Design review of a minibinder against a RelE/ParE family toxin

The target was a type II toxin-antitoxin system RelE/ParE family toxin from Gammaproteobacteria.

Target sequence: MASYELKWKPSASRELRHLPPPVIASLTTLIEGLKDNPHPSGAKKMTGMQDIWRVREGDYRVVYRISGTILTVEIIRVGHRREIYR

Starting binder sequence: MSEAERLAEKFKSPEEVIREIFEIMDKHNIDNTALMIKAVKAYQRGDLEEAKEVLKELLEEIQ

In silico complex, binder last:
């Protein structure tokens, strides 16, 4: 039914490209799924930021913004949990 | 044979090709997420020829 448009910050695209290829593939599958469900199981809203969420894949995290008004998911950060939360 | 075709012919696996694609994108500051996703999908499918076509498309963009 409703589908979100994906947008990427250029820095997030660069972060993704620097990961090992199997991780890139896995995270891309997760990220593409956000178009149909921006609240997958395990997604958590980030404290102190409006409409900013994170979701996990192993030791890796995707940080994204949801706008229901314009039906857009913007990928902000992608990386290892040590790099994202620190 | 074009330069792009010659370069693409030396790669033997989708993993080699996707690494080259991403290195080129970084070197030239290419902000083309559609092309990046095409490359990832070719890699996921294990489709060497599909990956080479993405590389050729990228090389044409920077020339």
């Amino acid at each position: 039914m409703a589908s979100y448009e994906l947008k990427w910050k250029p820095s997030a695209s660069r972060e993704l490209r620097h990961l090992p290829p199997p991780v890139i593939a896995s995270l891309t599958t997760l990220i593409e799924g956000l178009k149909d469900n921006p609240h997958p199981s395990g997604a958590k809203k980030m404290t102190g930021m409006q409409d900013i969420w994170r979701v996990r894949e192993g030791d890796y995290r995707v940080v994204y913004r949801i706008s229901g008004t314009i039906l857009t998911v913007e990928i902000i950060r992608v990386g290892h949990r040590r790099e994202i939360y620190r | 044979m074009s330069e792009a075709e010659r370069l693409a012919e030396k790669f033997k696996s989708p993993e080699e090709v996707i690494r080259e694609i991403f290195e080129i994108m970084d070197k030239h500051n290419i902000d083309n997420t559609a092309l990046m996703i095409k490359a990832v999908k070719a890699y996921q499918r294990g489709d060497l020829e599909e990956a080479k076509e993405v590389l050729k498309e990228l090389l044409e963009e920077i020339q």

All structures and effects on binding described here were computational predictions, not experimental measurements.

Step 1 made the edits R19Q, D31N and V40L in the starting binder, the first baseline. Arg19 had grazed target Pro21, Asp31 in a loop had rested on target Pro10, and Val40 on helix 3 had sat against target Ile24, Ala25 and Thr28. The calculation strongly disfavored the combination, and it was dropped. No reliable bound arrangement emerged. Leucine may have been too bulky at position 40, but its effect could not be separated from the others.

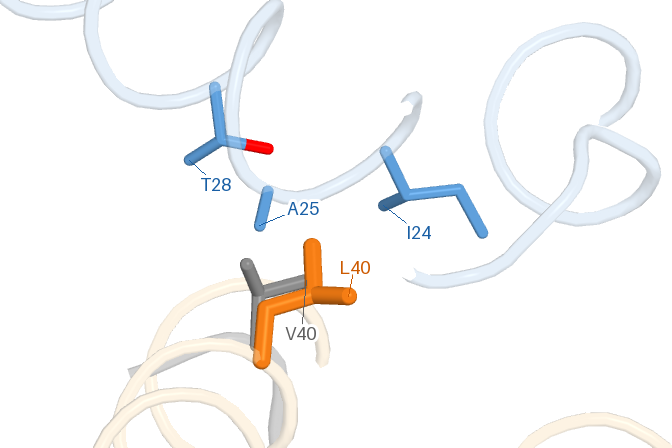
V40L is shown with the old side chain in gray, the new one in orange, and target Ile24, Ala25 and Thr28 in blue. In every panel, a dashed line is a polar contact in that particular model; the description keeps to bonds found in a majority of the models.

Step 2 combined F22M, M25A and Y43W. On binder helix 2, Phe22 had touched target Arg17 and Ile24, and Met25 had also met that arginine. Tyr43 on binder helix 3 had covered target Pro21 and Ala25. This variant scored far below the baseline. It could not be placed on the target with confidence, leaving lost packing at position 25 and crowding at position 43 as possibilities only.

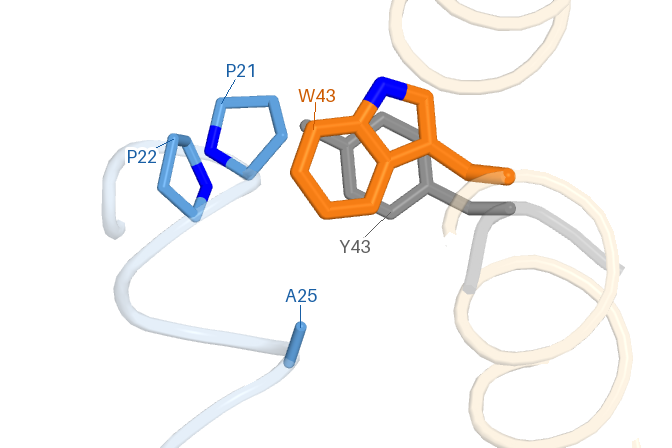
Y43W is shown beside target Pro21, Pro22 and Ala25.

Step 3 paired I30V with T33I. The binder's loop residue Ile30 had only brushed target Arg17, while Thr33 on helix 3 had leaned on target Trp8. The pair was predicted to strengthen binding and became the baseline. Both new residues kept the same partners. Isoleucine plausibly offered the tryptophan ring a better nonpolar surface than threonine had, though neither edit was tested alone.

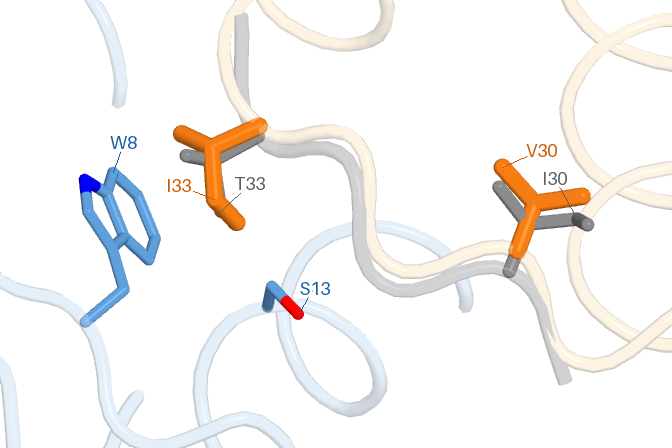
T33I and I30V are shown with target Trp8 and Ser13.

In step 4, helix 2 received F22Y and D26E. Phe22 had lain against target Arg17 and Ile24, and Asp26 had formed a salt bridge with target Arg17 and a hydrogen bond to target His18. The modelled interaction got much weaker, so the baseline stood. There was no trustworthy complex to inspect. Both edits lengthened a side chain, which might have been hard to accommodate around the arginine.

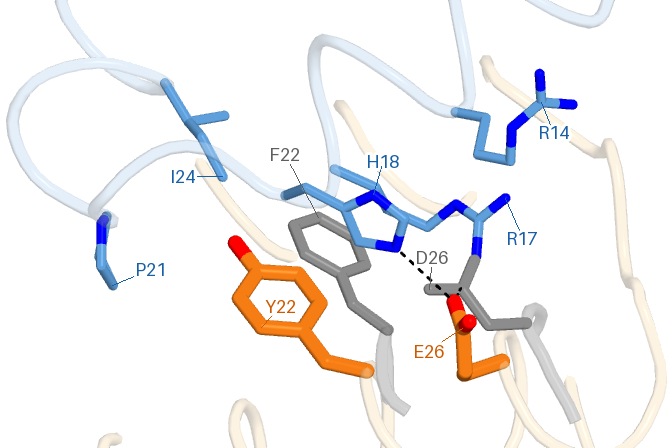
D26E and F22Y appear among target Arg14, Arg17, His18, Pro21 and Ile24.

Step 5 introduced F22Q, M25E and V30D, replacing nonpolar binder residues around target Arg17 with polar ones. Phe22 and Met25 had pressed against that arginine, Phe22 had also reached target Ile24, and Val30 had made only glancing contact. The set scored below the baseline and was discarded. Gln22 hydrogen bonded to the backbone of target Arg17 and Leu19, Glu25 stayed against the arginine, and Asp30 made a backbone hydrogen bond with it. Among other gains, binder Asp31 formed a salt bridge to the same arginine, but binder Met36 lost target Trp8, Ser13 and Leu16. The new polar bonds probably did not repay the lost packing and the cost of shedding water.

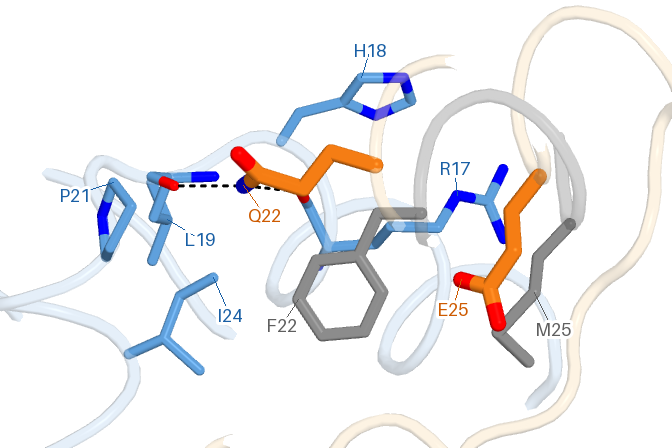
F22Q and M25E are shown with target Arg17, His18, Leu19, Pro21 and Ile24.

Step 6 tested F22M alone, exchanging the ring that had contacted target Arg17 and Ile24 for a flexible chain. The calculation favored it, and Met22 joined the baseline. Methionine kept both partners. Binder Asp26 settled against target His18 and binder Tyr43 reached target Pro22, although binder Val40 lost target Ile24. A pliable nonpolar side chain may have let the helices seat better. The result also suggested that the loss in step 2 involved M25A or Y43W.

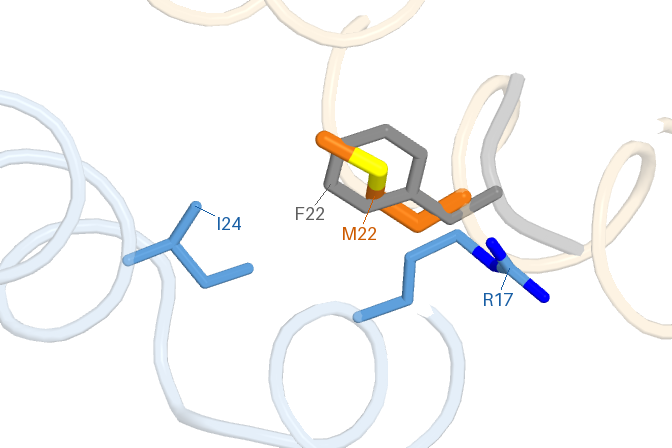
F22M is shown next to target Arg17 and Ile24.

Step 7 brought together L7I, D26N and N29G. Leu7 on binder helix 1 and Asn29 in the loop had no lasting contact with the target, whereas Asp26 had paired with the charge of target Arg17 and bonded to target His18. The modelled interaction got stronger, and all three edits were carried forward. Asn26 gave up the salt bridge but lay against target Arg14, Arg17 and His18, hydrogen bonding to the latter two. A neutral amide, which can both donate and accept hydrogen bonds, may have been easier to bury there. The two accompanying edits could also have contributed.

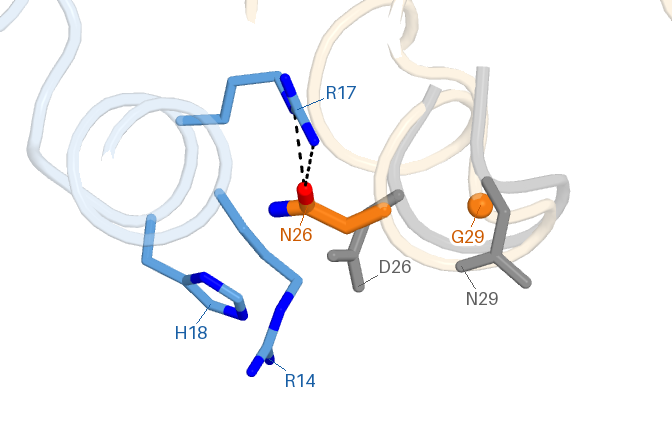
D26N and N29G appear with target Arg14, Arg17 and His18.

Step 8 made N32D in the loop and K38R on helix 3, where neither original residue had steadily touched the target. Predicted binding was essentially unchanged, and the edits were not kept. The new side chains also stayed clear of the target. Binder Asp31 gained a salt bridge to target Arg17, with no evident net benefit.

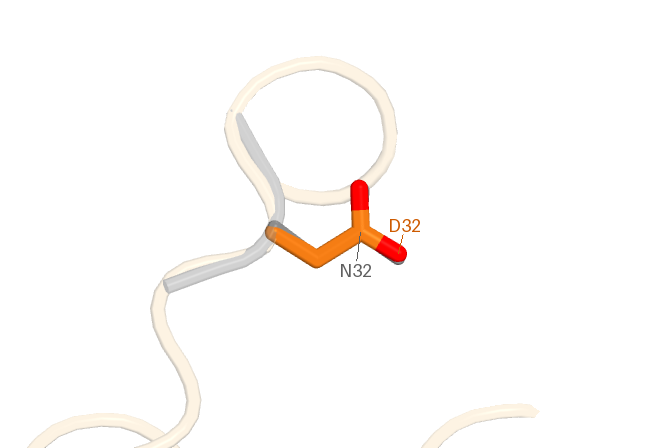
N32D is shown with no target residue near enough to be drawn.

Step 9 was the single edit M22V, at the methionine that had spanned target Arg17 and Ile24. It was predicted to weaken binding greatly, and methionine stayed. Val22 reached only the isoleucine. Binder Asn26 gained a hydrogen bond to the backbone of target Arg17, but binder Glu15 lost target Pro21 and binder Met36 lost target Trp8 and Ser13. The short, branched valine apparently could not span the site, and the disturbance seemed to spread across the interface.

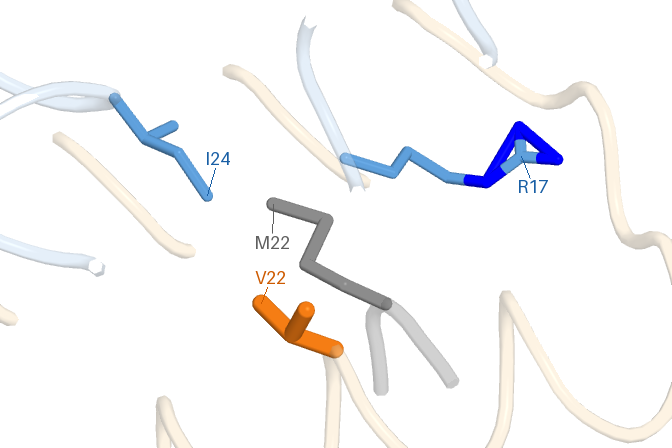
M22V is shown beside target Arg17 and Ile24.

Step 10 tried R19K on helix 2, where Arg19 by then rested on target Pro21. The variant scored about level with the baseline, which was retained. Lysine made the same contact, suggesting that either long, positively charged side chain could lie along the proline.

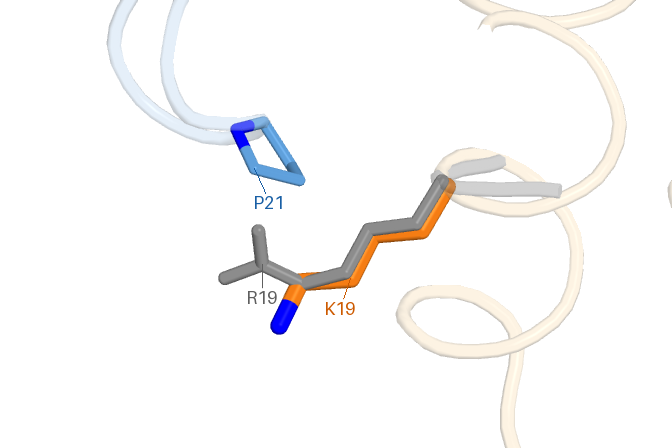
R19K is shown with target Pro21.

Step 11 coupled K10E with V40I. Lys10 on binder helix 1 had no regular partner on the target, and Val40 had touched target Ala25 and Thr28. The calculation disfavored the pair, and neither was adopted. Glu10 remained out of contact, while Ile40 gained target Ile24 and lost target Ala25. The extra carbon may have spoiled a close fit, although the charge reversal at position 10 could have mattered too.

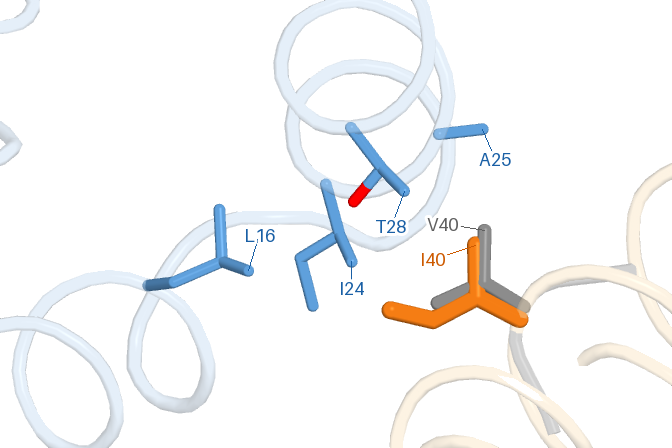
V40I appears among target Leu16, Ile24, Ala25 and Thr28.

Step 12 comprised F11Q, V40I and Q44K. The binder's loop residue Phe11 had made no steady target contact, and Val40 had met target Ala25 and Thr28. Gln44 on binder helix 3 had lain on that alanine, hydrogen bonding to its backbone and to target Thr29. The modelled interaction got weaker, leaving the baseline in place. Ile40 again traded target Ala25 for Ile24, which binder Met22 no longer touched. Lys44 kept the glutamine's contacts except for the backbone hydrogen bond. Either change could have accounted for the decline, as could an effect of F11Q on the binder's fold.

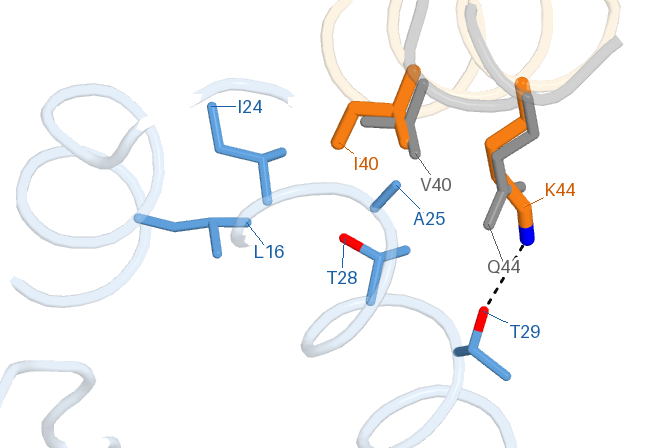
V40I and Q44K are shown with target Leu16, Ile24, Ala25, Thr28 and Thr29.

Step 13 applied I18A to a helix 2 residue that had nestled against target Pro21. The variant scored far below the baseline, so Ile18 was kept. Alanine had no lasting target contact, and binder Met36 lost target Ser13. Nonpolar bulk at position 18 therefore seemed important, perhaps both to cover the proline and to support the binder's own helices.

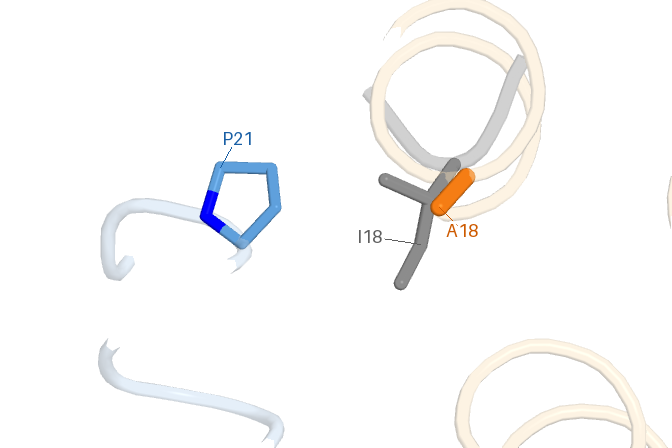
I18A is shown next to target Pro21.

Step 14 joined R19V, D31Q and I33F. Arg19 had contacted target Pro21, Asp31 had touched target Pro10 and hydrogen bonded to target Ser13, and Ile33 had sat on target Trp8. A large loss of binding was predicted, and the set was dropped. Val19 scarcely reached its proline, Gln31 kept target Pro10 but lacked the hydrogen bond, and Phe33 touched target Trp8 and Ser13. The losses at positions 19 and 31 or crowding by the new ring might have been responsible.

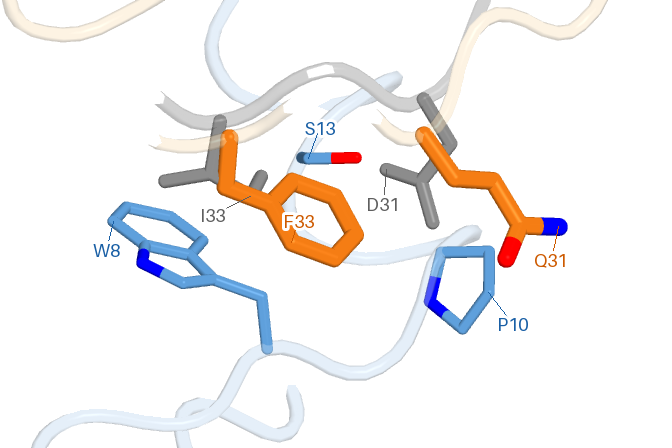
I33F and D31Q appear with target Trp8, Pro10 and Ser13.

Step 15 combined M22F with V40I. Met22 had lain on target Arg17 and Ile24, and Val40 on target Ala25 and Thr28. The pair was heavily disfavored by the calculation and set aside. Phe22 kept the methionine's partners, while Ile40 shifted from target Ala25 to Ile24. Salt bridges appeared from binder Asp31 to target Arg14 and Arg17 and from binder Lys41 to target Glu32, but binder Glu15 lost target Pro21. Two enlarged side chains meeting at target Ile24 may have disturbed the fit more than charge pairing could offset.

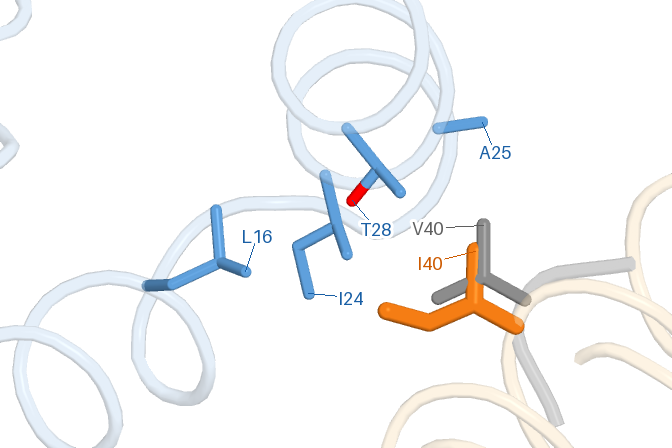
V40I is shown beside target Leu16, Ile24, Ala25 and Thr28.

Step 16 made R19Q and V40M, changing the arginine on target Pro21 and the valine on target Ala25 and Thr28. The variant scored far below the baseline and was not kept. No dependable placement was found, so contacts could not explain the result. It resembled step 1, but both steps had paired R19Q with a larger residue at position 40, leaving the cause unresolved.

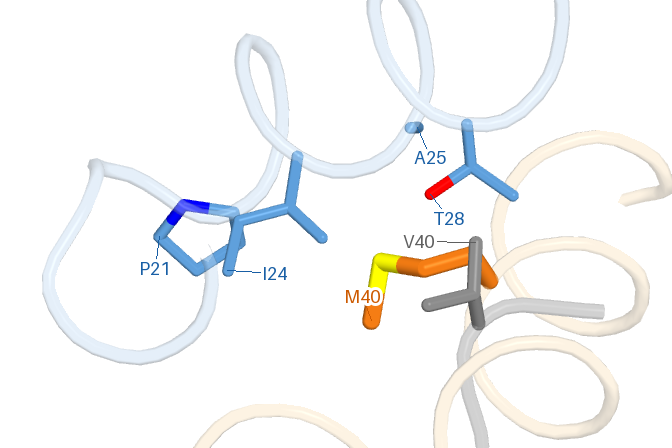
V40M appears among target Pro21, Ile24, Ala25 and Thr28.

Step 17 tested M25Q alone, at the helix 2 methionine that had flanked target Arg17. The edit was predicted to weaken binding, and Met25 remained. Gln25 still touched the arginine, and binder Asp31 gained a salt bridge to it. However, binder Met36 lost target Ser13 and Arg17, and binder Gln44 lost its bond to the backbone of target Ala25. A nonpolar neighbor probably suited the arginine's hydrocarbon stem better than an amide did.

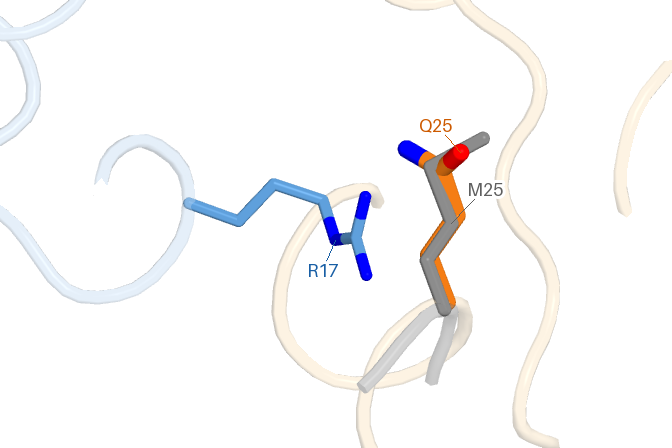
M25Q is shown with target Arg17.

Step 18 introduced N26E, V30I and Y43L. Asn26 had engaged target Arg14, Arg17 and His18, Val30 had skimmed target Arg17, and Tyr43 had covered target Pro21, Pro22 and Ala25. The modelled interaction became far weaker, and the baseline held. Glu26 formed salt bridges with both arginines and still touched the histidine, though without a hydrogen bond. Ile30 stayed marginal, and Leu43 reached only target Pro21. Binder Ile18 lost that proline, and binder Met36 lost target Ser13. Lost packing seemed to outweigh the added charge pairing, though no single edit could be blamed.

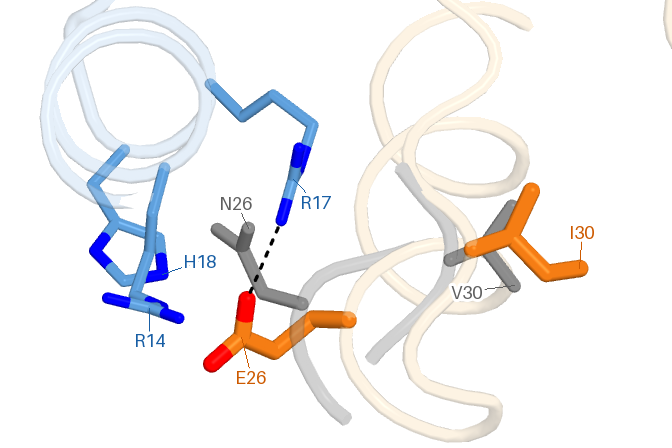
N26E and V30I are shown beside target Arg14, Arg17 and His18.

The best design was the baseline reached in step 7, carrying L7I, F22M, D26N, N29G, I30V and T33I. It scored far above the starting binder, and its interface was predicted with confidence.

Final binder sequence: MSEAERIAEKFKSPEEVIREIMEIMNKHGVDNIALMIKAVKAYQRGDLEEAKEVLKELLEEIQ

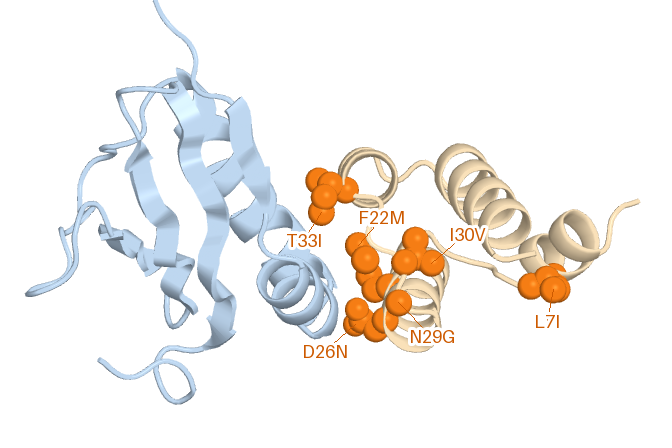
The whole final complex is shown with the target in pale blue, the binder in pale orange, and the side chains that differ from the start as orange spheres.

The predictions favored close nonpolar packing supported by well-placed hydrogen bonds. Around target Arg17, they preferred methionine at binder positions 22 and 25, and at target Pro21 they preferred the bulk of binder Ile18 to alanine. Single edits supported each of these choices, and also indicated that arginine and lysine served about equally at position 19. With less certainty, because the edits came in groups, the predictions favored a neutral Asn26 against target Arg14, Arg17 and His18, Asp31 at target Pro10 and Ser13, and a nonpolar Ile33 on target Trp8. The same caution applied to a compact Val40 on target Ala25 and Thr28, an aromatic Tyr43 over target Pro21 and Pro22, and Gln44 hydrogen bonding to target Ala25 and Thr29. Binder Met36 was never edited, but it lay against target Trp8, Ser13, Leu16 and Arg17, and every variant seen to lose part of that contact scored lower.

The calculations argued against short side chains at binder positions 18 and 22 and polar ones at position 25. Every combination that enlarged Val40, replaced Tyr43 or put glutamate at position 26 was also disfavored. Extra salt bridges to the target's arginines never came with a predicted gain, so the predictions favored preserving the packing over adding charge pairs.